# Tuning an antibody against a putative pterin-4-alpha-carbinolamine dehydratase

The target is a putative pterin-4-alpha-carbinolamine dehydratase. The site spans several strands, nearby loops and parts of its helices.

Target sequence: MKLTEQQIENALKELKGWEFGDDAIHTSFEFNNFKEAFSVMTRIAFEAEAQQHHPEWTNVYNELSITLSTHDAGGVTEKDIEMAKTIEDIIDAD

Starting antibody Fv: VH: EVQLVESGGGLVQPGGSLKLSCAASGFKFSATYINWVRQAPGKGLEWVARIRNIRNNYDTYYADSVKDRFTISRDDSKNTAYLQMNNLKTEDTAVYYCARNDIIELIDVAYWGQGTLVTVSS VL: QTVVTQEPSLTVSPGGTVTLTCGSSTGAVGEGNYANWVQQKPGQAPRGLIGSATNRASGTPARFSGSLLGGKAALTLSGVQPEDEAEYYCLLRHNGVSVFGGGTKLTVL

Predicted complex (target, then binder):
């Protein structure tokens, strides 16, 4: 179920590096080098497959931009919020 | 809707100090990097400093021309970045801009303020 | 000290195509230099156009494209409009420190 803008903003209070826009949530992260960026992307990919919810992302050298939305809902759902929390856990563990 | 407003510029004598502010609104400040860029009268742009976001431990970087004299900082609770400028020299005279990145497209200096003038003269 | 070099000035007719270049004294410009292109019109604040060499900022017209070409960053304007007359700055990052080029004055006539 598509979240309202207020529900999204409330969820993002606990996801400080994420911004809402264009019916999606976005973050970026600069790693120390490409190897670290790729390693984290690999861990995210396994979790994305496990959740059956895959990010739209761009990697340029040591920077990674991640966008999450739910196509069938036309916006942000709890699946996007859960995937964002998973991504934060992966990045914090590294 | 994105807005960056610089303030704190003015006239100061060589050797003096000033603290500039960059007040942000219309976006989630804590998700962004902030750069200070200056432009001396009739000259091109000169990058001064950058402070990264909380995700990157607020790491800071400085141009050699200002290293050890200027300090960039931020207060995410106030949506404000700062530039503390000490031991000012006449060559520091410039309009000082703050600029933020675009986290989606990975652009370092996507959005800019209107600038604040710093004049350093006897 | 890193020097970033741009053409001082270029001229193009309306509707024409022009390419601005951005070189670095440290060597070939690559992805790890995160080339940005910034537009500034007289009496105005600068405006970001392109970052990470190729990525357009929100609101950047499609006629602006960025690339890495021949060891330099390049900004190509196709179908140039009169309002594109401006100064264009390249910004490169080296080990976390950024350096602007001297700027290119683009004249449209």
């Amino acid at each position: 179920m598509k979240l309202t803008e207020q529900q999204i903003e409330n969820a993002l209070k606990e996801l400080k590096g994420w911004e809402f826009g264009d019916d999606a949530i976005h973050t970026s992260f600069e790693f120390n080098n490409f190897k670290e960026a790729f390693s984290v992307m690999t861990r995210i990919a396994f979790e994305a497959e496990a959740q059956q919810h895959h990010p739209e992302w761009t990697n340029v050298y040591n920077e990674l931009s991640i966008t999450l939305s739910t196509h069938d809902a036309g916006g942000v759902t709890e699946k996007d919020i859960e995937m964002a929390k998973t991504i934060e856990d992966i990045i914090d563990a590294d | 809707e994105v807005q960056l407003v610089e303030s704190g510029g003015g006239l100061v004598q060589p050797g003096g100090s000033l603290k500039l502010s960059c007040a942000a609104s219309g976006f989630k400040f804590s998700a962004t990097y902030i750069n200070w860029v200056r432009q001396a009268p009739g000259k091109g742009l000169e990058w001064v400093a950058r402070i990264r976001n909380i995700r990157n431990n607020y790491d800071t970087y400085y141009a050699d021309s200002v290293k050890d004299r200027f300090t960039i900082s931020r207060d995410d609770s106030k949506n404000t970045a700062y530039l503390q400028m000490n031991n000012l020299k006449t060559e520091d005279t410039a309009v000082y801009y703050c600029a933020r990145n675009d986290i989606i497209e990975l652009i370092d200096v996507a959005y800019w303020g209107q600038g604040t003038l710093v004049t350093v003269s006897s | 000290q890193t020097v970033v070099t741009q053409e001082p000035s270029l001229t193009v007719s309306p509707g024409g195509t022009v390419t601005l270049t951005c070189g670095s004294s440290t060597g070939a410009v690559g992805e790890g230099n995160y080339a940005n292109w910034v537009q500034q019109k007289p009496g105005q604040a600068p405006r970001g156009l392109i970052g990470s060499a190729t990525n357009r900022a929100s609101g950047t017209p499609a006629r602006f494209s960025g690339s890495l070409l021949g060891g330099k960053a390049a900004l190509t304007l196709s179908g140039v409009q009169p309002e594109d007359e401006a100064e264009y700055y390249c910004l490169l990052r080296h080990n976390g420190v950024s350096v602007f080029g001297g700027g290119t004055k683009l004249t449209v006539l």

All structures and binding outcomes here are computed rather than measured. Binder residues are marked VH or VL, and numbering runs sequentially along each chain. Each round modifies the parent sequence, the best design so far.

## 1. VH K28F + VH R52K

VH K28 hydrogen-bonds to the backbone of target L12, L15 and W18 and touches K16 and E19. VH R52 forms a salt bridge with target E30. What do these replacements do to the strength of the complex?

Prediction: They strengthen it, and both enter the parent sequence. VH F28 rests against target L12, E19 and F20, while VH K52 keeps the bridge. Removing a positive charge beside target K16 may help, but neither replacement is tested alone.

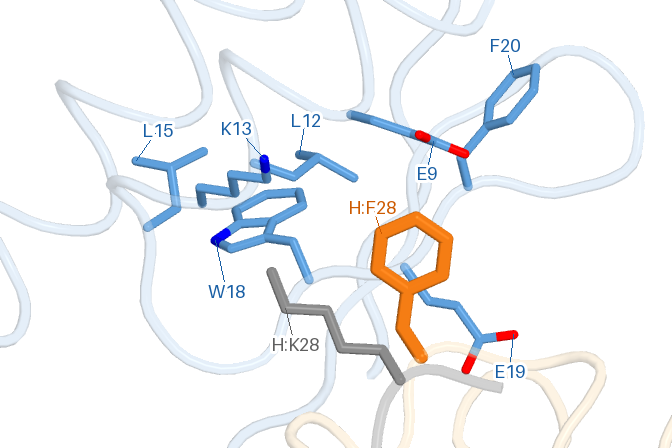
VH K28F near target L12, W18, E19 and F20, with the old side chain gray, the new one orange and target residues blue. Here and below, any dashes link polar atoms that lie close in one sampled model; the text follows the consensus of the predictions, so the two can differ.

## 2. VH R55W

VH R55 pairs with target E88 and D92 and touches K16, F29 and I91. True or false: would tryptophan here favor binding?

Prediction: False; it would disfavor binding. The ring keeps much of the packing and hydrogen-bonds to target T27, but this probably cannot repay the lost salt bridges.

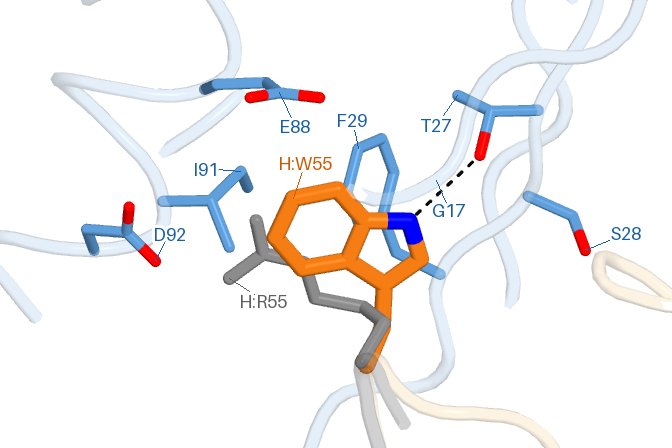
VH R55W beside target T27, F29, E88 and D92.

## 3. VH S30A + VH I104L

VH S30 grazes target G17. VH I104 lies against target H26, its backbone hydrogen-bonded to S65. How would you rate this pair for binding?

Prediction: Harmful, most likely. VH A30 gains a backbone hydrogen bond to target E19, but VH L104 loses the bond to S65, and VH F28 leaves target L12 and F20. Either replacement could be responsible.

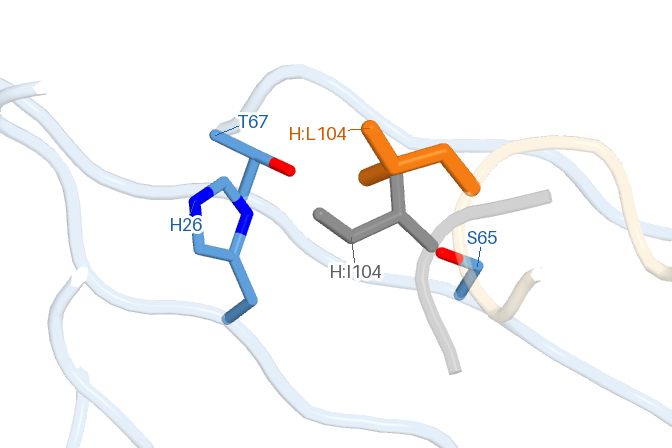
VH I104L beside target H26, S65 and T67.

## 4. VH F28T

VH F28 contacts target L12, E19 and F20. Were the binder to carry threonine here, how would it fare?

Prediction: Likely on par with the parent sequence, which stays. VH T28 touches target E19 and makes a backbone hydrogen bond to it, perhaps offsetting the lost contacts. The aromatic ring appears dispensable.

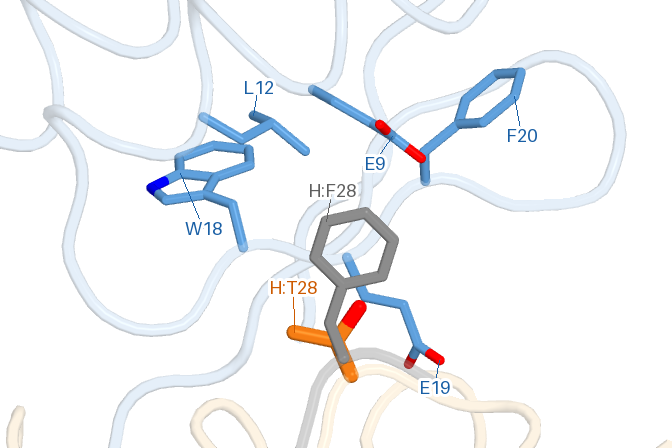
VH F28T near target L12, E19 and F20.

## 5. VH K52W

VH K52 forms a salt bridge with target E30. How does the tryptophan variant compare with the parent sequence?

Prediction: It fares far worse. VH W52 still touches target E30, but a bulky neutral ring probably crowds the carboxylate without balancing its charge.

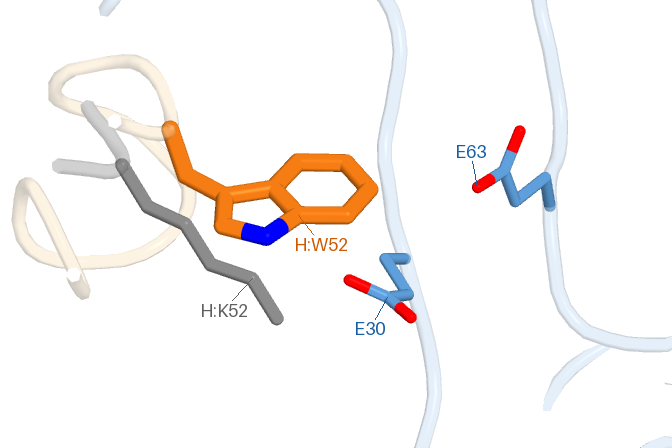
VH K52W near target E30 and E63.

## 6. VH F28T + VH K52E

VH F28 meets target L12, E19 and F20, and VH K52 pairs with target E30. What does replacing both do to the complex?

Prediction: It weakens it. VH T28 contacts target E19 as before, while VH E52 puts a negative charge beside target E30. Since the threonine alone is neutral, turning attraction into repulsion is the likely cause.

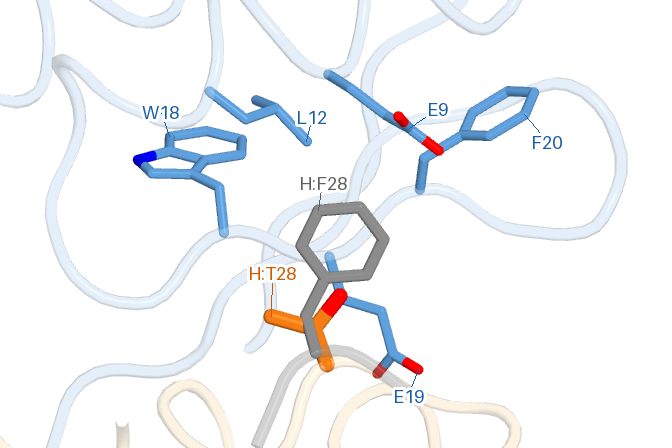
VH F28T alongside target L12, W18, E19 and F20.

## 7. VH F28T + VH I104R

VH F28 covers target L12, E19 and F20, while VH I104 contacts target H26 and S65. True or false: would this pair favor binding?

Prediction: False; binding would be about the same, so neither is kept. VH T28 touches target E19, and VH R104 adds a salt bridge to target D22 and a hydrogen bond to H26. VH R100 loses its bridge to target E19, possibly cancelling those gains.

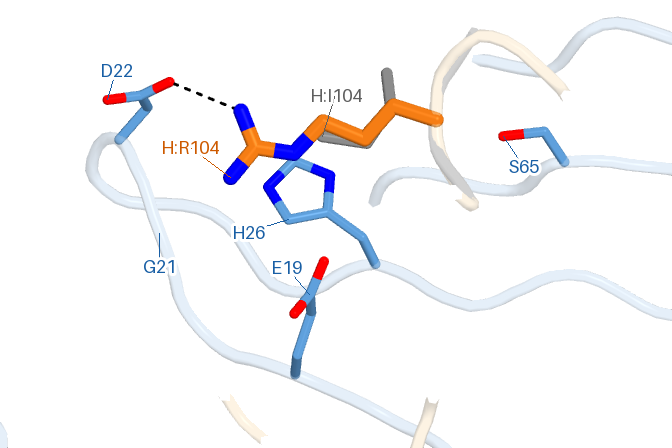
VH I104R near target D22, H26 and S65.

## 8. VH R100Q + VH I104L

VH R100 pairs with target E19, and VH I104 contacts target H26 and S65. How would you rate these replacements?

Prediction: Most likely harmful. VH Q100 finds no lasting partner, and VH L104 again loses the backbone bond to target S65. Both losses plausibly contribute.

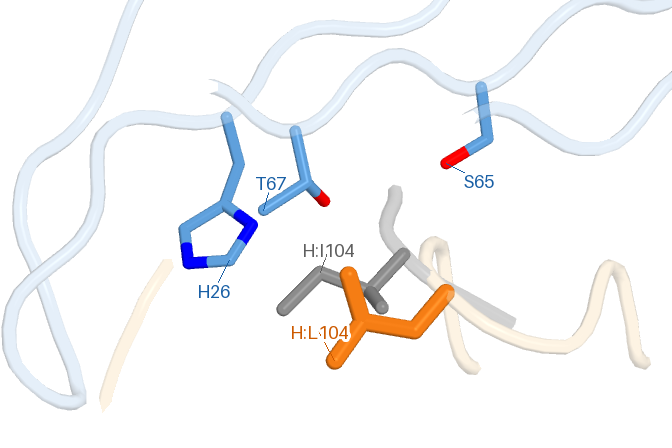
VH I104L with target H26, S65 and T67.

## 9. VH I104R + VL Y34F

VH I104 contacts target H26 and S65. VL Y34 hydrogen-bonds to target V60 and N62 and touches E63. Were the binder to carry both replacements, how would it fare?

Prediction: Likely far better, and this becomes the parent sequence. VH R104 keeps those contacts and bridges to target E56, while VL F34 nestles against target V60, Y61 and E63.

Phenylalanine lacks tyrosine's hydroxyl, which may let it settle against this loop. Round 7 hints that the arginine is insufficient by itself, but its acidic partner differs there, so the credit remains shared.

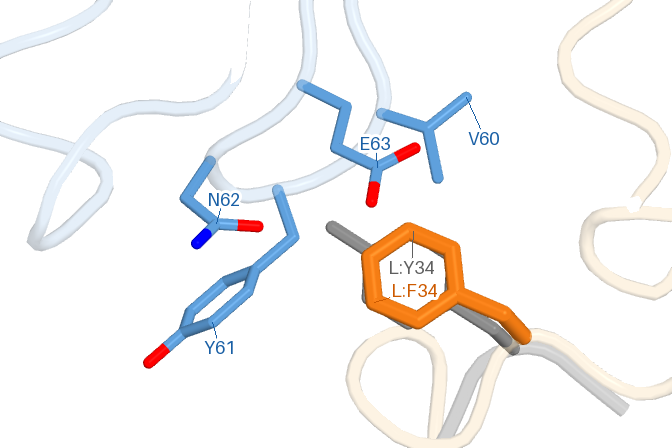
VL Y34F beside target V60, Y61, N62 and E63.

## 10. VH R100Y + VL S52F

VH R100 bridges to target E19, and VL S52 touches target V60. Briefly, how does this variant compare with the parent sequence?

Prediction: It fares far worse. The complex cannot be modelled reliably, so no contacts explain the result. Crowding and lost charge pairing are only possibilities.

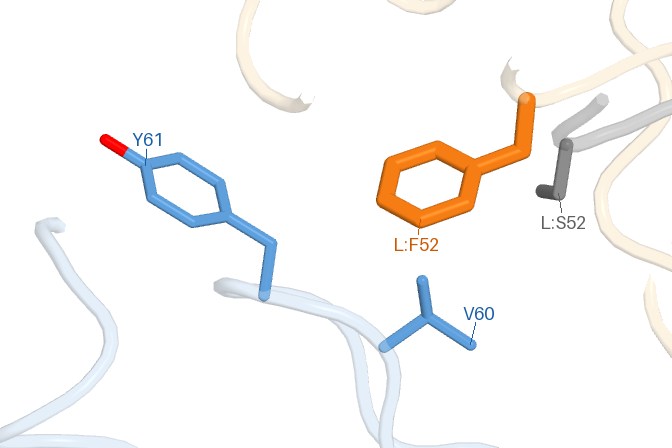
VL S52F near target V60 and Y61.

## 11. VH A31G + VH R55Y

VH A31 sits against target G17 and W18. VH R55 bridges to target E88 and hydrogen-bonds to K16, T27 and S28. What does this pair do to the strength of the complex?

Prediction: It weakens it. VH G31 only brushes target G17, and VH Y55 offers target E88 a hydrogen bond in place of the bridge. The missing methyl group, the missing charge or both may matter.

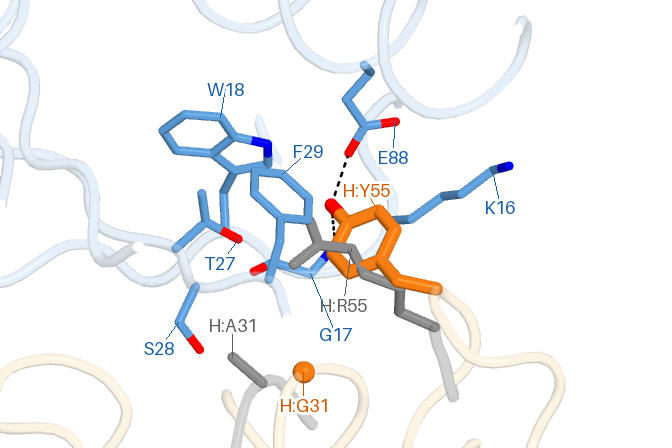
VH A31G + VH R55Y near target G17, W18, F29 and E88.

## 12. VL R93L

VL R93 forms a salt bridge with target E63. True or false: would leucine favor binding?

Prediction: False; binding would be essentially unaffected, and arginine stays. VL L93 makes no persistent contact, suggesting that this bridge contributes little.

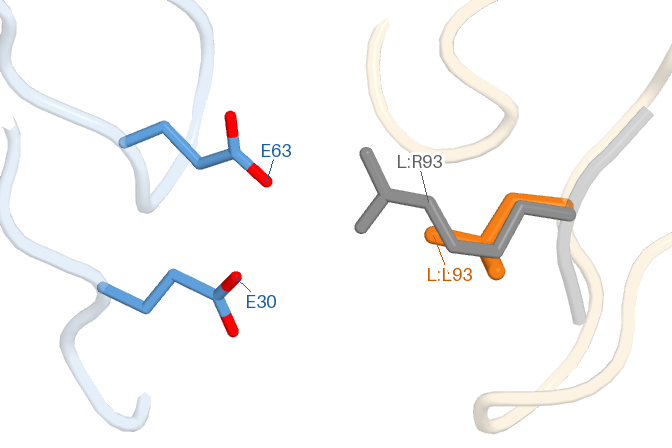
VL R93L near target E30 and E63.

## 13. VH K52R + VL E31G

VH K52 pairs with target E30, and VL E31 leans on target Y61. How would you rate this combination?

Prediction: Probably harmful. VH R52 preserves the bridge, while VL G31 loses target Y61 and only skims V60. Lost packing, a looser loop or a poorer fit for arginine could each explain it.

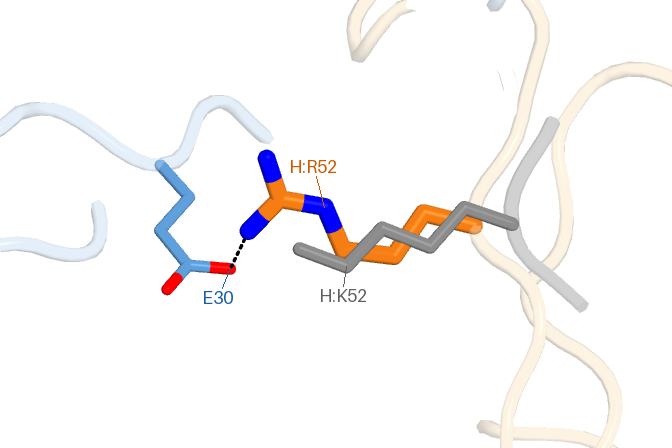
VH K52R beside target E30.

## 14. VH N56Y

VH N56 has no stable target contact in the parent sequence. Were the binder to carry tyrosine here, how would it fare?

Prediction: Likely better, and the replacement is carried forward. VH Y56 lies against target E30 and hydrogen-bonds to its backbone, and VH Y33 also gains packing there. The longer side chain seems to reach surface that asparagine leaves uncovered.

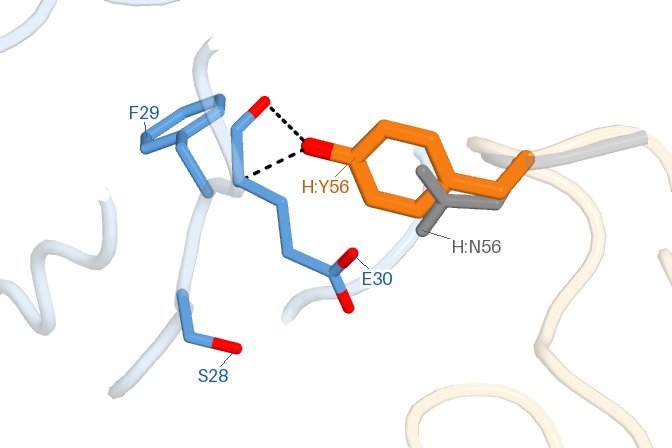
VH N56Y beside target S28, F29 and E30.

## 15. VH F28N + VH R104N

VH F28 touches target E9, L12, E19 and F20. VH R104 bridges to target E56 and contacts H26 and S65. In short, how does this variant compare with the parent sequence?

Prediction: It fares far worse. VH N28 hydrogen-bonds to the backbone of target W18, and VH N104 to target T67. These bonds apparently cannot replace the lost packing and salt bridge, though the two effects are not separated.

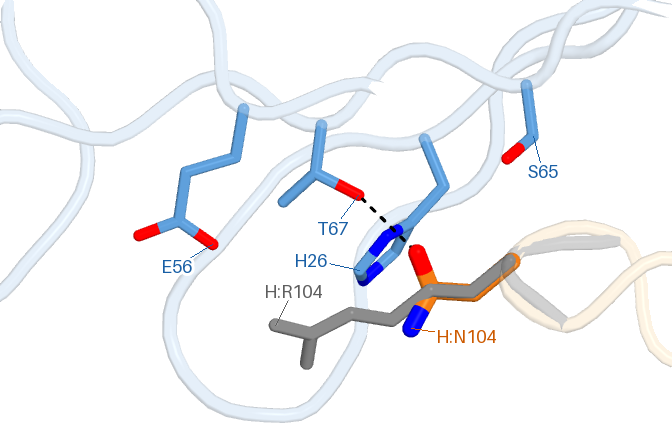
VH R104N near target H26, E56, S65 and T67.

## The resulting design

The best design comes from round 14 and carries VH K28F + VH R52K + VH N56Y + VH I104R + VL Y34F. It is predicted to bind far better than the start, with a confidently modelled interface.

Final sequence: VH: EVQLVESGGGLVQPGGSLKLSCAASGFFFSATYINWVRQAPGKGLEWVARIKNIRYNYDTYYADSVKDRFTISRDDSKNTAYLQMNNLKTEDTAVYYCARNDIRELIDVAYWGQGTLVTVSS VL: QTVVTQEPSLTVSPGGTVTLTCGSSTGAVGEGNFANWVQQKPGQAPRGLIGSATNRASGTPARFSGSLLGGKAALTLSGVQPEDEAEYYCLLRHNGVSVFGGGTKLTVL

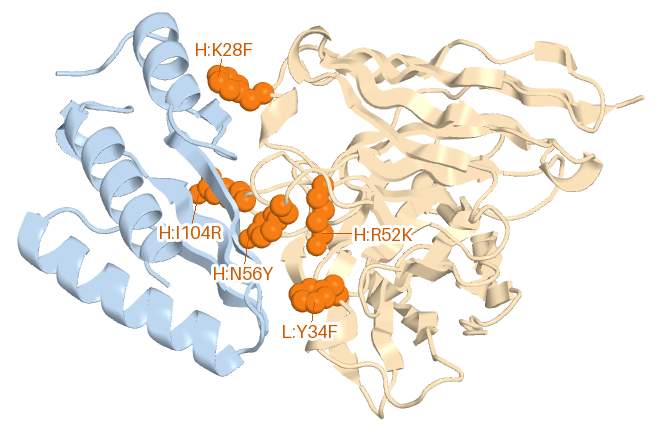
The whole final complex, with the target pale blue, the binder pale orange and side chains that differ from the start as orange spheres.

## What this target wants

The predictions favor positive side chains facing the target's glutamates: VH K52 at E30, VH R55 at E88, VH R100 at E19 and VH R104 at E56. Single replacements support the first two most directly, whereas the bridge from VL R93 appears optional.

They also favor aromatic packing by VH Y56 at target E30 and, alongside VH R104, by VL F34 at target V60 and Y61. VH position 28 accepts phenylalanine or threonine. Nonpolar VH A31, I103 and L106 supply further packing.

The predictions argue against tryptophan or glutamate at VH 52 and aromatics at VH 55. Leucine or asparagine at VH 104, glycine at position 31 of either chain, and large rings at VH 100 and VL 52 also look unfavorable, although that evidence comes only from paired replacements.